Antibody Fv Contacts on a RelE/ParE Family Toxin

The binder covers a target surface built mostly from the chain's last helix, K100 to L107, together with the nearby stretch I7 to Q10 and the loop residue F73. It is a mixed surface: K9, K100, R101 and K103 carry positive charge, while I7, F73, L104, I105 and L107 offer greasy side chains. The target is a type II toxin-antitoxin system toxin of the RelE/ParE family, from Pseudomonadota. The binder is an antibody Fv, a heavy-chain and a light-chain variable domain. Every structure and every outcome below is computed; nothing has been measured in the laboratory.

Target sequence: MKNFKFINKQSHKEFKTLPETIRIRFANDLNAICQNKAPFSKFKHLKESVGIGAIELIENGRPAFRTIYVAKFQNTVFILHSFTKTTNGVDKKAMAIAKKRYKLISLV

Starting binder: VH: QVQLQHSGGGLEQPGGSLRISCAASGFTSNSYAMSWVRQAPGKGLQWVSTINDLFDETHYADSVRGRFTVSRDTSKNMVYLQMNSLRVEDTALYYCVKLQMENSFWGQGTLVTVSS VL: DIQMTQSPATLSVSPGETVTLSCRASQSVEDNLAWYRHKAGQAPMILVSGADDRASGAPARFSGSGYGTEFTLTITSLQSEDFAVYYCLQFSDMRFTFGQGTKVEVK

Predicted starting complex, target first:
């Protein structure tokens, strides 16, 4: 059973800023992922835009929400970036933030 | 527990080469990045280089890029800094450092002197 | 590269005083910032990480604050071992950058 960890304080703050219903849904997804089970929410692999093992949890709607995590490590699921999706298509700013934070895993 | 033991160092002439080493022990298996930081006489701390086994990357400060090479022998828990084309301004106390988000571990440093 | 600028360069103070040191980044480093105390002949000691998290083993008189580009370290009731050089370090981009240092010396 893995534990999850926010990569930094800003990643934690972003997650806490999600609306309560969204935060609970994504928390349930992350708990399942920590048990090596599939998330309940829709998801997308971000290998090219963020890195190997990076996955985006998806809550569609108006507004839409996202959380990006990495679960390829044996003991820890890292939460990189949570955000409100304000455009259709790829959110280049969000991917850049997640990619930069992905590298910080080597400092934990 | 955690120990960073330096070896190498010494005096060299401008244009010469020198290799310094660091033996690292006591770290957990998830610790992948090792860095070199130097302090020239009367100057502040300057990051030099990092080797990051997690992403198979090396990084260099602009002042040493192309002249210094960081490498690692994981079977011996050793980190090396090969310093070529040495300049007088490379004279410094060189630290082997494990920089982490919540902590850092520093060796005692090894002195490299570059003078004619 | 991200440039880190510390101010003041030198601070002359008496024991027991409260001081505040400043560090500015040329671009946002979020909260990926640490503070170090460096006494001559010793390895640097981490005091604060994550901008405002006091490091394990660091005295309670040290506190950090800031986010993005502007950061401060506050030392309440300066002790004799606090007369040293202080560095901020950004670690947001794997190209770690120290500020030039602030020397805190006895008045």
């Amino acid at each position: 059973m893995k534990n999850f960890k926010f990569i930094n304080k800003q990643s934690h703050k972003e997650f806490k800023t999600l609306p309560e219903t969204i935060r609970i849904r994504f928390a349930n997804d992350l708990n399942a992922i920590c048990q090596n089970k599939a998330p309940f929410s829709k998801f997308k692999h971000l290998k090219e835009s963020v890195g190997i093992g990076a996955i985006e949890l998806i809550e569609n709607g108006r507004p839409a929400f996202r959380t990006i995590y990495v679960a390829k490590f044996q003991n820890t699921v890292f939460i990189l970036h949570s955000f409100t999706k304000t455009t259709n298509g790829v959110d280049k700013k969000a991917m850049a933030i997640a990619k930069k934070r992905y590298k910080l895993i080597s400092l934990v | 527990q955690v120990q960073l033991q330096h070896s190498g160092g010494g005096l060299e002439q401008p244009g010469g080469s020198l290799r310094i080493s660091c033996a690292a022990s006591g770290f957990t298996s998830n610790s992948y990045a090792m860095s070199w930081v130097r302090q020239a006489p009367g100057k502040g701390l300057q990051w030099v280089s990092t080797i990051n086994d997690l992403f198979d990357e090396t990084h260099y400060a602009d002042s040493v890029r192309g002249r210094f090479t960081v490498s690692r022998d994981t079977s011996k828990n050793m980190v090396y800094l090969q310093m070529n084309s040495l300049r007088v301004e490379d004279t410094a106390l060189y630290y082997c450092v494990k920089l982490q988000m919540e902590n850092s571990f520093w060796g005692q440093g090894t002195l490299v002197t570059v003078s004619s | 590269d991200i440039q880190m600028t510390q101010s003041p360069a030198t601070l002359s103070v008496s024991p027991g005083e409260t001081v505040t040191l400043s560090c500015r980044a040329s671009q946002s480093v979020e909260d990926n910032l640490a503070w170090y105390r460096h006494k001559a002949g010793q390895a640097p000691m981490i005091l604060v990480s994550g901008a405002d998290d006091r490091a394990s083993g660091a005295p309670a008189r040290f506190s950090g604050s800031g986010y993005g580009t502007e950061f401060t370290l506050t030392i309440t009731s300066l002790q004799s071992e606090d007369f040293a050089v202080y560095y901020c370090l950004q670690f947001s981009d794997m190209r770690f950058t120290f500020g030039q240092g602030t020397k805190v010396e006895v008045k």

Numbering simply counts along each chain. In the starting model, heavy-chain CDR-H2 lies over F73 and Y102 to S106, and CDR-H3 reaches I7, N8 and L107. The light chain places acidic residues near K9 and R101, with CDR-L3 against K103 and L107. Each variant is compared with the best design so far, which at first is the starting binder.

1. If heavy-chain F55E is engineered into this binder, the target is predicted to find it a looser partner. F55 sits in CDR-H2 and packs against the target's Y102, K103 and S106. The glutamate keeps only the Y102 contact. A likely reason is that a smaller, charged side chain replaces less of the greasy surface than the aromatic ring does. The starting binder stays in place.

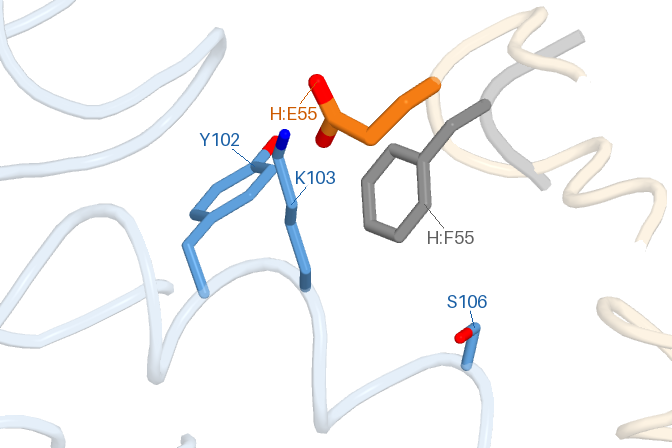
Heavy-chain F55E near target Y102, K103 and S106, with the old side chain gray, the new one orange and target residues blue. Throughout, dashed lines are the polar contacts of just the one model drawn; the discussion ignores those that don't recur across predictions.

2. The way I see it, heavy-chain L54P + F55L is a predicted loss for binding. In CDR-H2, L54 packs on the target's F73, I105 and S106, beside F55 on Y102, K103 and S106. Neither replacement holds a lasting contact, although heavy-chain M101 picks up L104 and V108 while giving up N8. Lost CDR-H2 packing probably matters, but the pair cannot be split. The design is not updated.

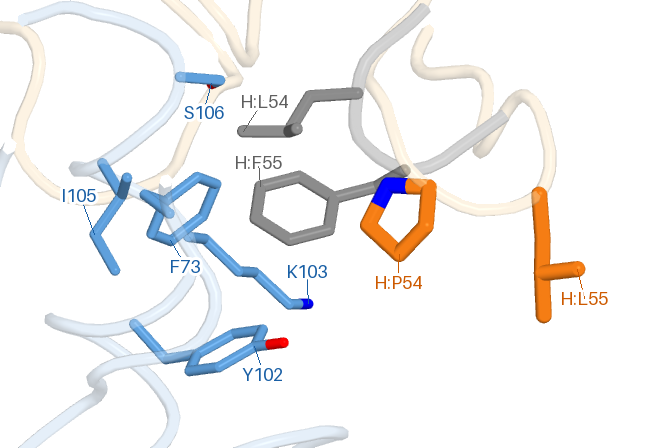
Heavy-chain L54P and F55L, with target F73, Y102, K103, I105 and S106.

3. Seemingly, the light-chain N32F variant's predicted affinity for the target, compared with that of the best design so far, is higher. N32, in CDR-L1, hydrogen-bonds to the target's N8. Phenylalanine gives up that bond and packs on N8, R101 and L104 instead. The larger aromatic surface plausibly suits this spot better than a small polar group. Neighboring D31 now also hydrogen-bonds to N8. This mutation is kept, and F32 belongs to the new best design.

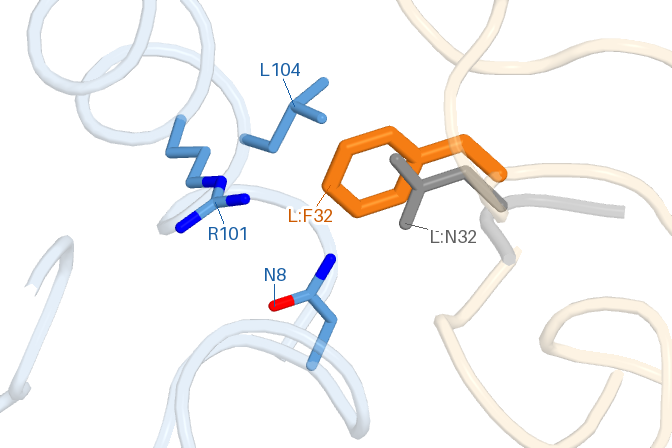
Light-chain N32F beside target N8, R101 and L104.

4. The light-chain D31L + F32H variant is built from the best design so far. Toward the target, it is predicted to be much the weaker binder. D31 hydrogen-bonds to N8 and to the backbone of Q10 in the target; leucine still packs on both residues but cannot form those bonds. H32 bonds to N8 and touches L104, yet loses R101. Less polar pairing at 31 may contribute, though the two mutations are not separated. Neither is kept.

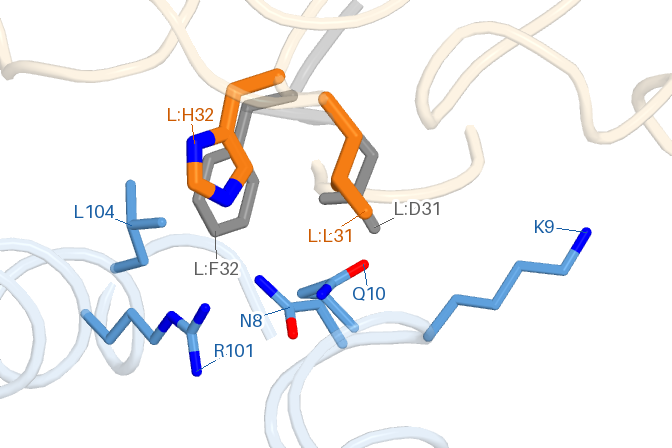
Light-chain D31L and F32H, with target N8, K9, Q10, R101 and L104.

5. If heavy-chain M101F + light-chain D31T is engineered into this binder, the target is predicted to find it a far looser partner. M101, in CDR-H3, packs on the target's I7, L104, L107 and V108, and its backbone bonds to that of L107. D31 serves N8 and Q10. The model cannot place either new side chain reliably, so the contacts offer no dependable explanation and no way to divide the blame. The best design is unchanged.

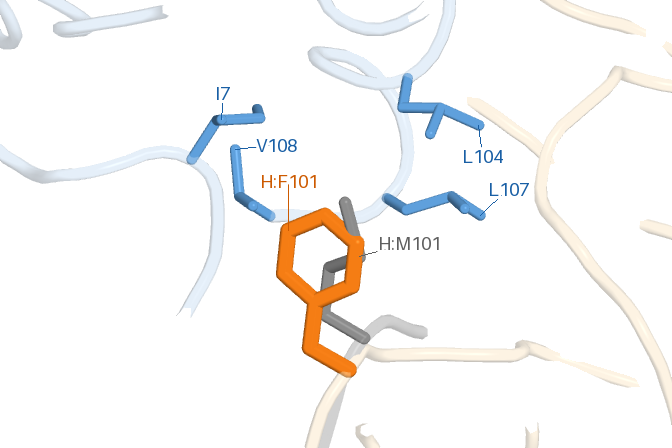
Heavy-chain M101F near target I7, L104, L107 and V108.

6. The way I see it, heavy-chain L54F + light-chain D52L is a large predicted loss for binding. F54 shifts its packing to the target's K72 and F73, leaving I105 and S106. In CDR-L2, D52 had formed a salt bridge with K9, whereas leucine makes only marginal contact there. Removing a negative charge beside a lysine is a plausible cost, but the larger ring at 54 could matter as much. Both mutations are dropped.

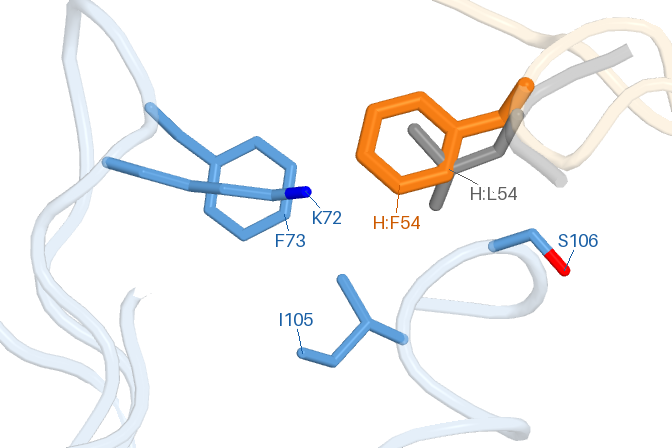
Heavy-chain L54F, with target K72, F73, I105 and S106.

7. Seemingly, the heavy-chain M101R variant's predicted affinity for the target, compared with that of the best design so far, is lower. The backbone pairing with the target's L107 survives, but the side chain exchanges I7, L104, L107 and V108 for N8 alone. A charged arginine is probably a poor substitute for methionine among these mostly greasy residues. On the light chain, D31 also loses Q10 and F32 loses R101. M101 remains.

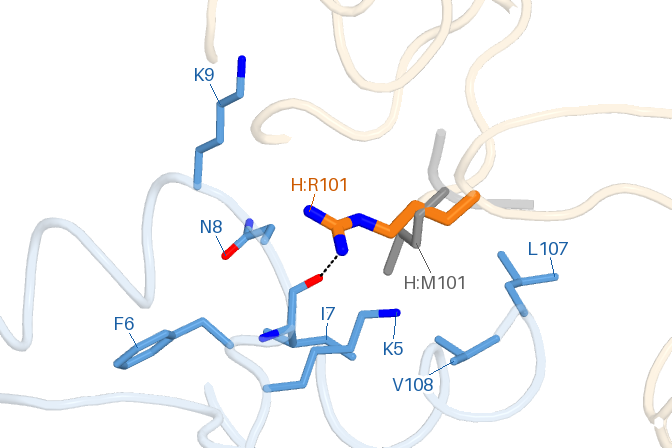
Heavy-chain M101R, with target K5, F6, I7, N8, K9, L107 and V108.

8. The heavy-chain L99I + Q100T variant is built from the best design so far. Toward the target, it is predicted to be the stronger binder. Both positions are in CDR-H3 and make only glancing contact with the target's L107, before and after. The visible change is next door: heavy-chain E102 gains a salt bridge with K5. That opposite-charge pairing may explain the gain, though which mutation brings it about is unknown. Both are carried forward into a new best design.

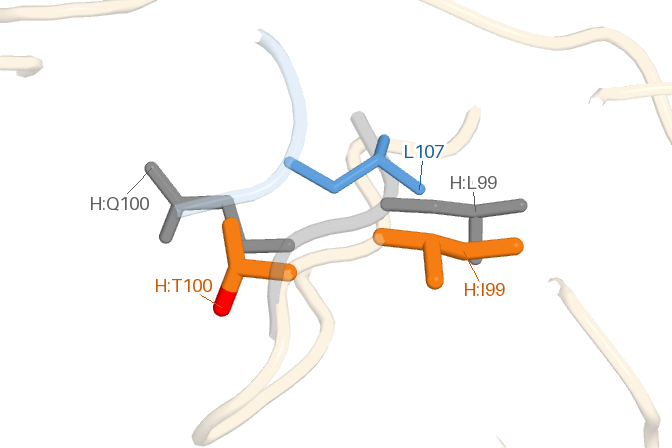
Heavy-chain L99I and Q100T beside target L107.

9. If light-chain D31N + S92N is engineered into this binder, the target is predicted to find it a far looser partner. N31 keeps no lasting contact with the target, where D31 had engaged N8 and Q10. N92, in CDR-L3, gains a hydrogen bond to K100. Elsewhere, light-chain E30 loses its salt bridge with R101, and the S28 backbone loses its bond to K100. The one new bond probably does not repay these losses. Neither mutation is retained.

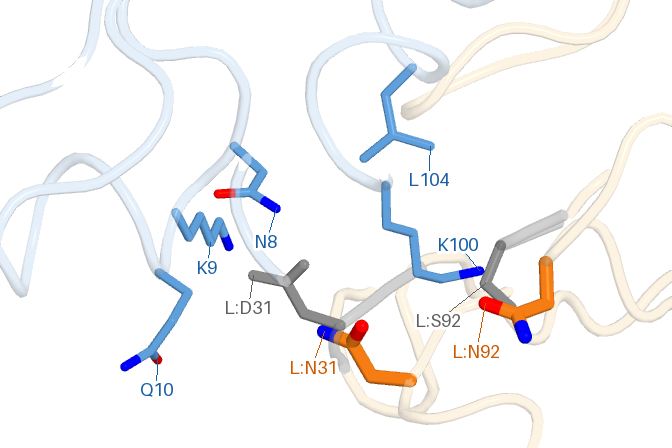
Light-chain D31N and S92N, with target N8, K9, Q10, K100 and L104.

10. The way I see it, light-chain D53S is a predicted non-event for binding. D53, in CDR-L2, packs on the target's K9 and forms a salt bridge with it. Serine gives up the charge but still hydrogen-bonds to K9. Neighboring D52 also pairs with this lysine, which may be why one acidic group can be spared. With no predicted advantage, the aspartate stays.

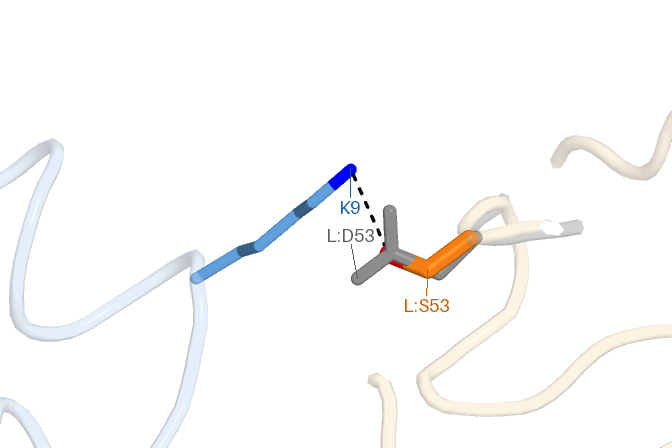
Light-chain D53S beside target K9.

11. Seemingly, the heavy-chain F55Y variant's predicted affinity for the target, compared with that of the best design so far, is lower. Tyrosine keeps the packing on the target's Y102 and K103, and its side chain adds a hydrogen bond to the backbone of Y102. Heavy-chain Y32, in CDR-H1, loses its contact with S106. These contacts do not clearly explain the result, since the mutated position itself appears to gain. F55 is kept.

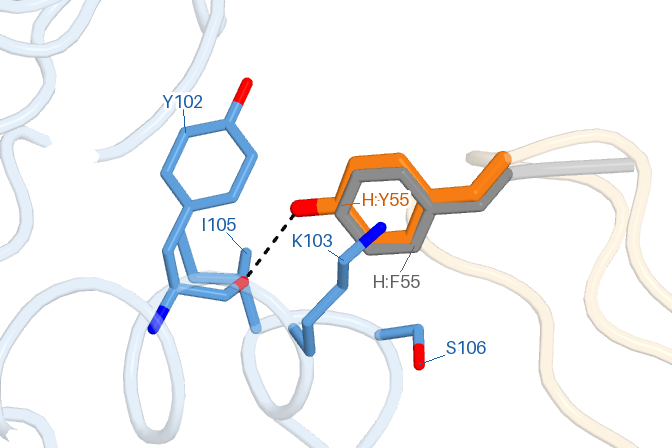
Heavy-chain F55Y, with target Y102, K103, I105 and S106.

12. The heavy-chain N52L + F55N variant is built from the best design so far. Toward the target, it is predicted to be much the weaker binder. In CDR-H2, N52 hydrogen-bonds to the target's S106; leucine only packs there. N55 holds no lasting contact, so the aromatic packing on Y102 and K103 disappears. Y32 and L54 also withdraw from S106, and L54 from I105. Swapping polar for greasy and greasy for polar plausibly hurts, but the shares are unknown. The best design stands.

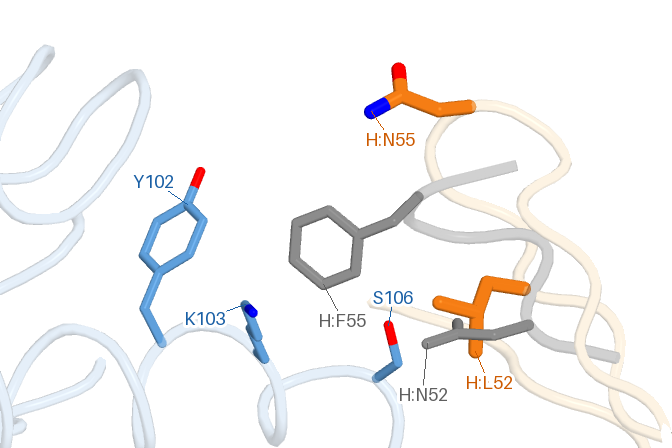
Heavy-chain N52L and F55N, with target Y102, K103 and S106.

13. If light-chain D52E is engineered into this binder, the target is predicted to find it an unchanged partner. The glutamate no longer forms the salt bridge with the target's K9 and makes only slight contact, while D53 loses its packing there. The negative charge is nevertheless preserved near the lysine, which may be enough to hold binding level. The mutation is not adopted.

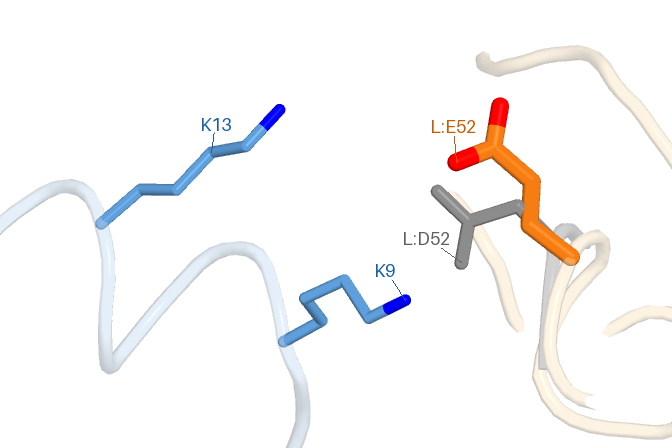
Light-chain D52E, with target K9 and K13.

14. The way I see it, heavy-chain L54D + light-chain F91Y is a predicted loss for binding. D54 keeps the target's S106 but drops F73 and I105, both greasy. Y91, in CDR-L3, still packs on L107 as F91 did. Heavy-chain M101 gains I7 and L104, while Y32 loses S106. Placing a charge where leucine met greasy side chains is a reasonable suspect, though the pair leaves it unproven. Both positions keep their earlier residues.

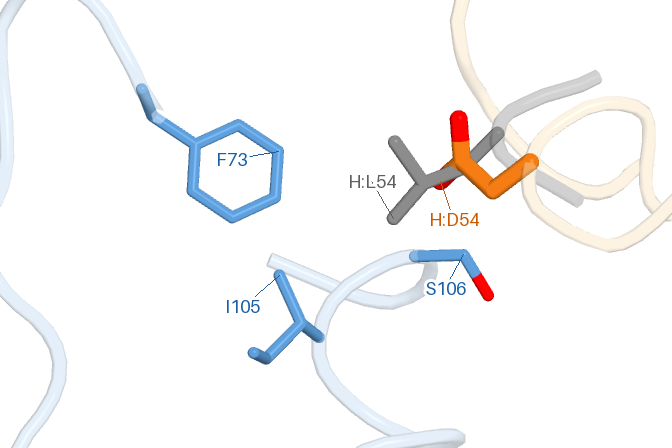
Heavy-chain L54D, with target F73, I105 and S106.

15. Seemingly, the heavy-chain L54V + K98R variant's predicted affinity for the target, compared with that of the best design so far, is the same. V54 still packs on the target's F73 and S106 but misses I105. In CDR-H3, R98 adds a side-chain hydrogen bond to the backbone of S106, and Y32 loses its contact with that residue. Small gains and losses may cancel. The variant is set aside.

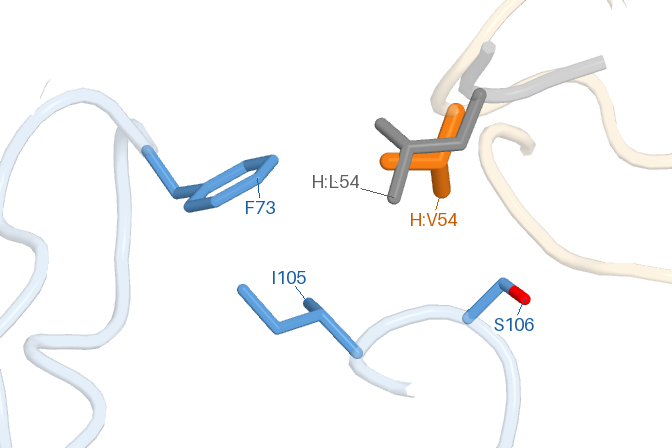
Heavy-chain L54V, with target F73, I105 and S106.

16. The light-chain F32N + M94F variant is built from the best design so far. Toward the target, it is predicted to be much the weaker binder. N32 retains L104 but loses N8. In CDR-L3, F94 packs on K103, S106 and L107, whereas M94 had covered L104 and L107. D31 also lets go of N8. Losing the aromatic surface at 32 may well contribute, but M94F could share the cost. F32 and M94 remain.

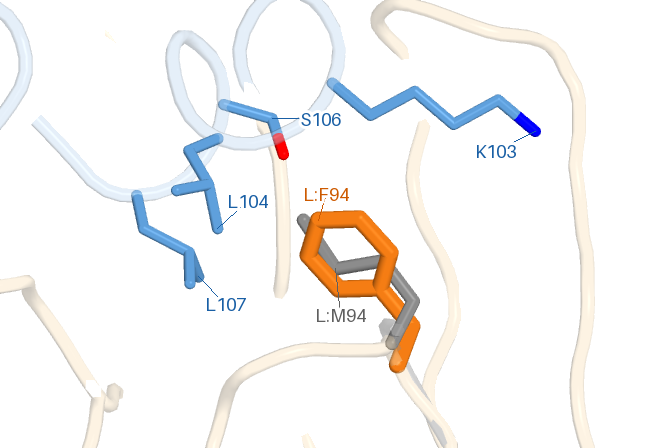
Light-chain M94F, with target K103, L104, S106 and L107.

17. If light-chain F96M is engineered into this binder, the target is predicted to find it an unchanged partner. F96, in CDR-L3, packs on the target's L107, and methionine does the same. Both side chains are large and greasy, which probably explains why the exchange costs nothing. It gains nothing either, so phenylalanine is retained.

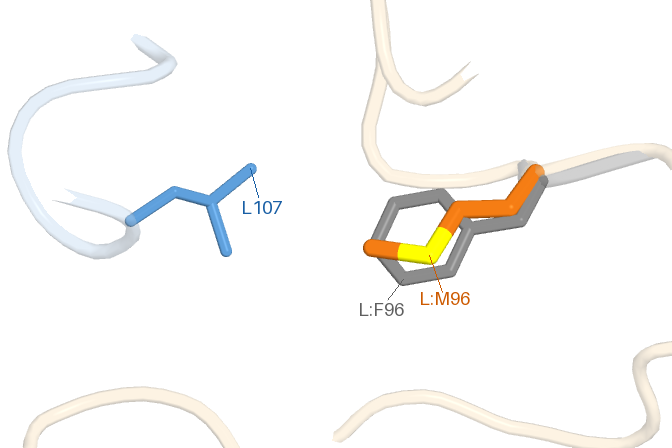
Light-chain F96M beside target L107.

18. The way I see it, heavy-chain M101L is a predicted gain for binding. In the best design so far, M101 packs on the target's N8, with its backbone bonded to that of L107. Leucine preserves the backbone bond and packs on L107 instead. Greasy against greasy is likely the better match. The mutation is adopted.

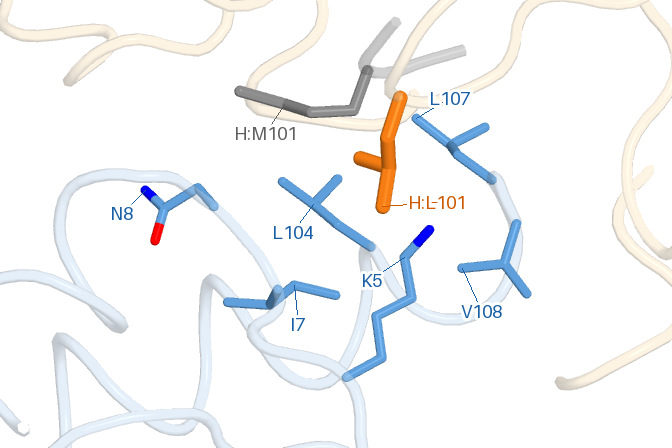
Heavy-chain M101L, with target K5, I7, N8, L104, L107 and V108.

The overall best design therefore carries light-chain N32F with heavy-chain L99I, Q100T and M101L. Its predicted improvement over the starting binder is large.

Final binder: VH: QVQLQHSGGGLEQPGGSLRISCAASGFTSNSYAMSWVRQAPGKGLQWVSTINDLFDETHYADSVRGRFTVSRDTSKNMVYLQMNSLRVEDTALYYCVKITLENSFWGQGTLVTVSS VL: DIQMTQSPATLSVSPGETVTLSCRASQSVEDFLAWYRHKAGQAPMILVSGADDRASGAPARFSGSGYGTEFTLTITSLQSEDFAVYYCLQFSDMRFTFGQGTKVEVK

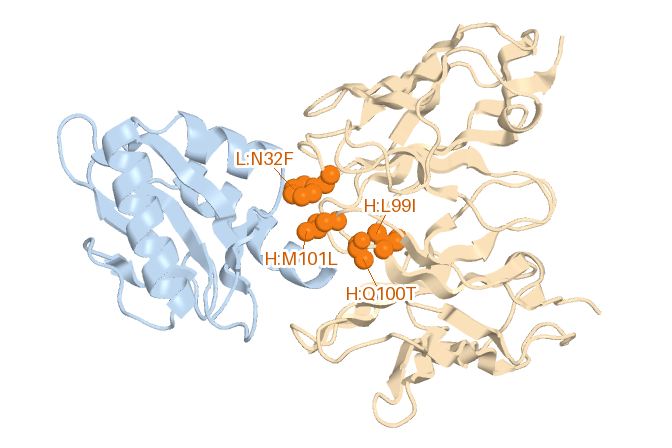
The whole final complex, with the target pale blue, the binder pale orange and side chains that differ from the start shown as orange spheres.

What does this target want from a binder? On the heavy chain, the predictions favor phenylalanine at 55: glutamate and tyrosine each lose alone, and leucine and asparagine lose in pairs. Position 54 appears to want a greasy, aliphatic side chain; valine holds level in a pair, while pairs containing proline, phenylalanine or aspartate fall back. At 101, leucine is favored over methionine and arginine is disfavored; phenylalanine fails only in a pair. I99 and T100 are favored together, with E102 facing the target's K5. N52 is best left alone, on the evidence of one paired variant.

On the light chain, phenylalanine at 32 is favored against N8, R101 and L104. D31 looks valuable, since all three of its replacements accompany large predicted losses, though always beside another mutation. Near K9, the predictions favor keeping negative charge, but not a fixed arrangement: D52E and D53S are each tolerated, while D52L appears in a much weaker pair. Position 96 accepts phenylalanine or methionine against L107. Overall, the predictions favor greasy side chains over the helix's greasy face, acidic ones beside its lysines and arginine, and caution about putting charge into the greasy contacts.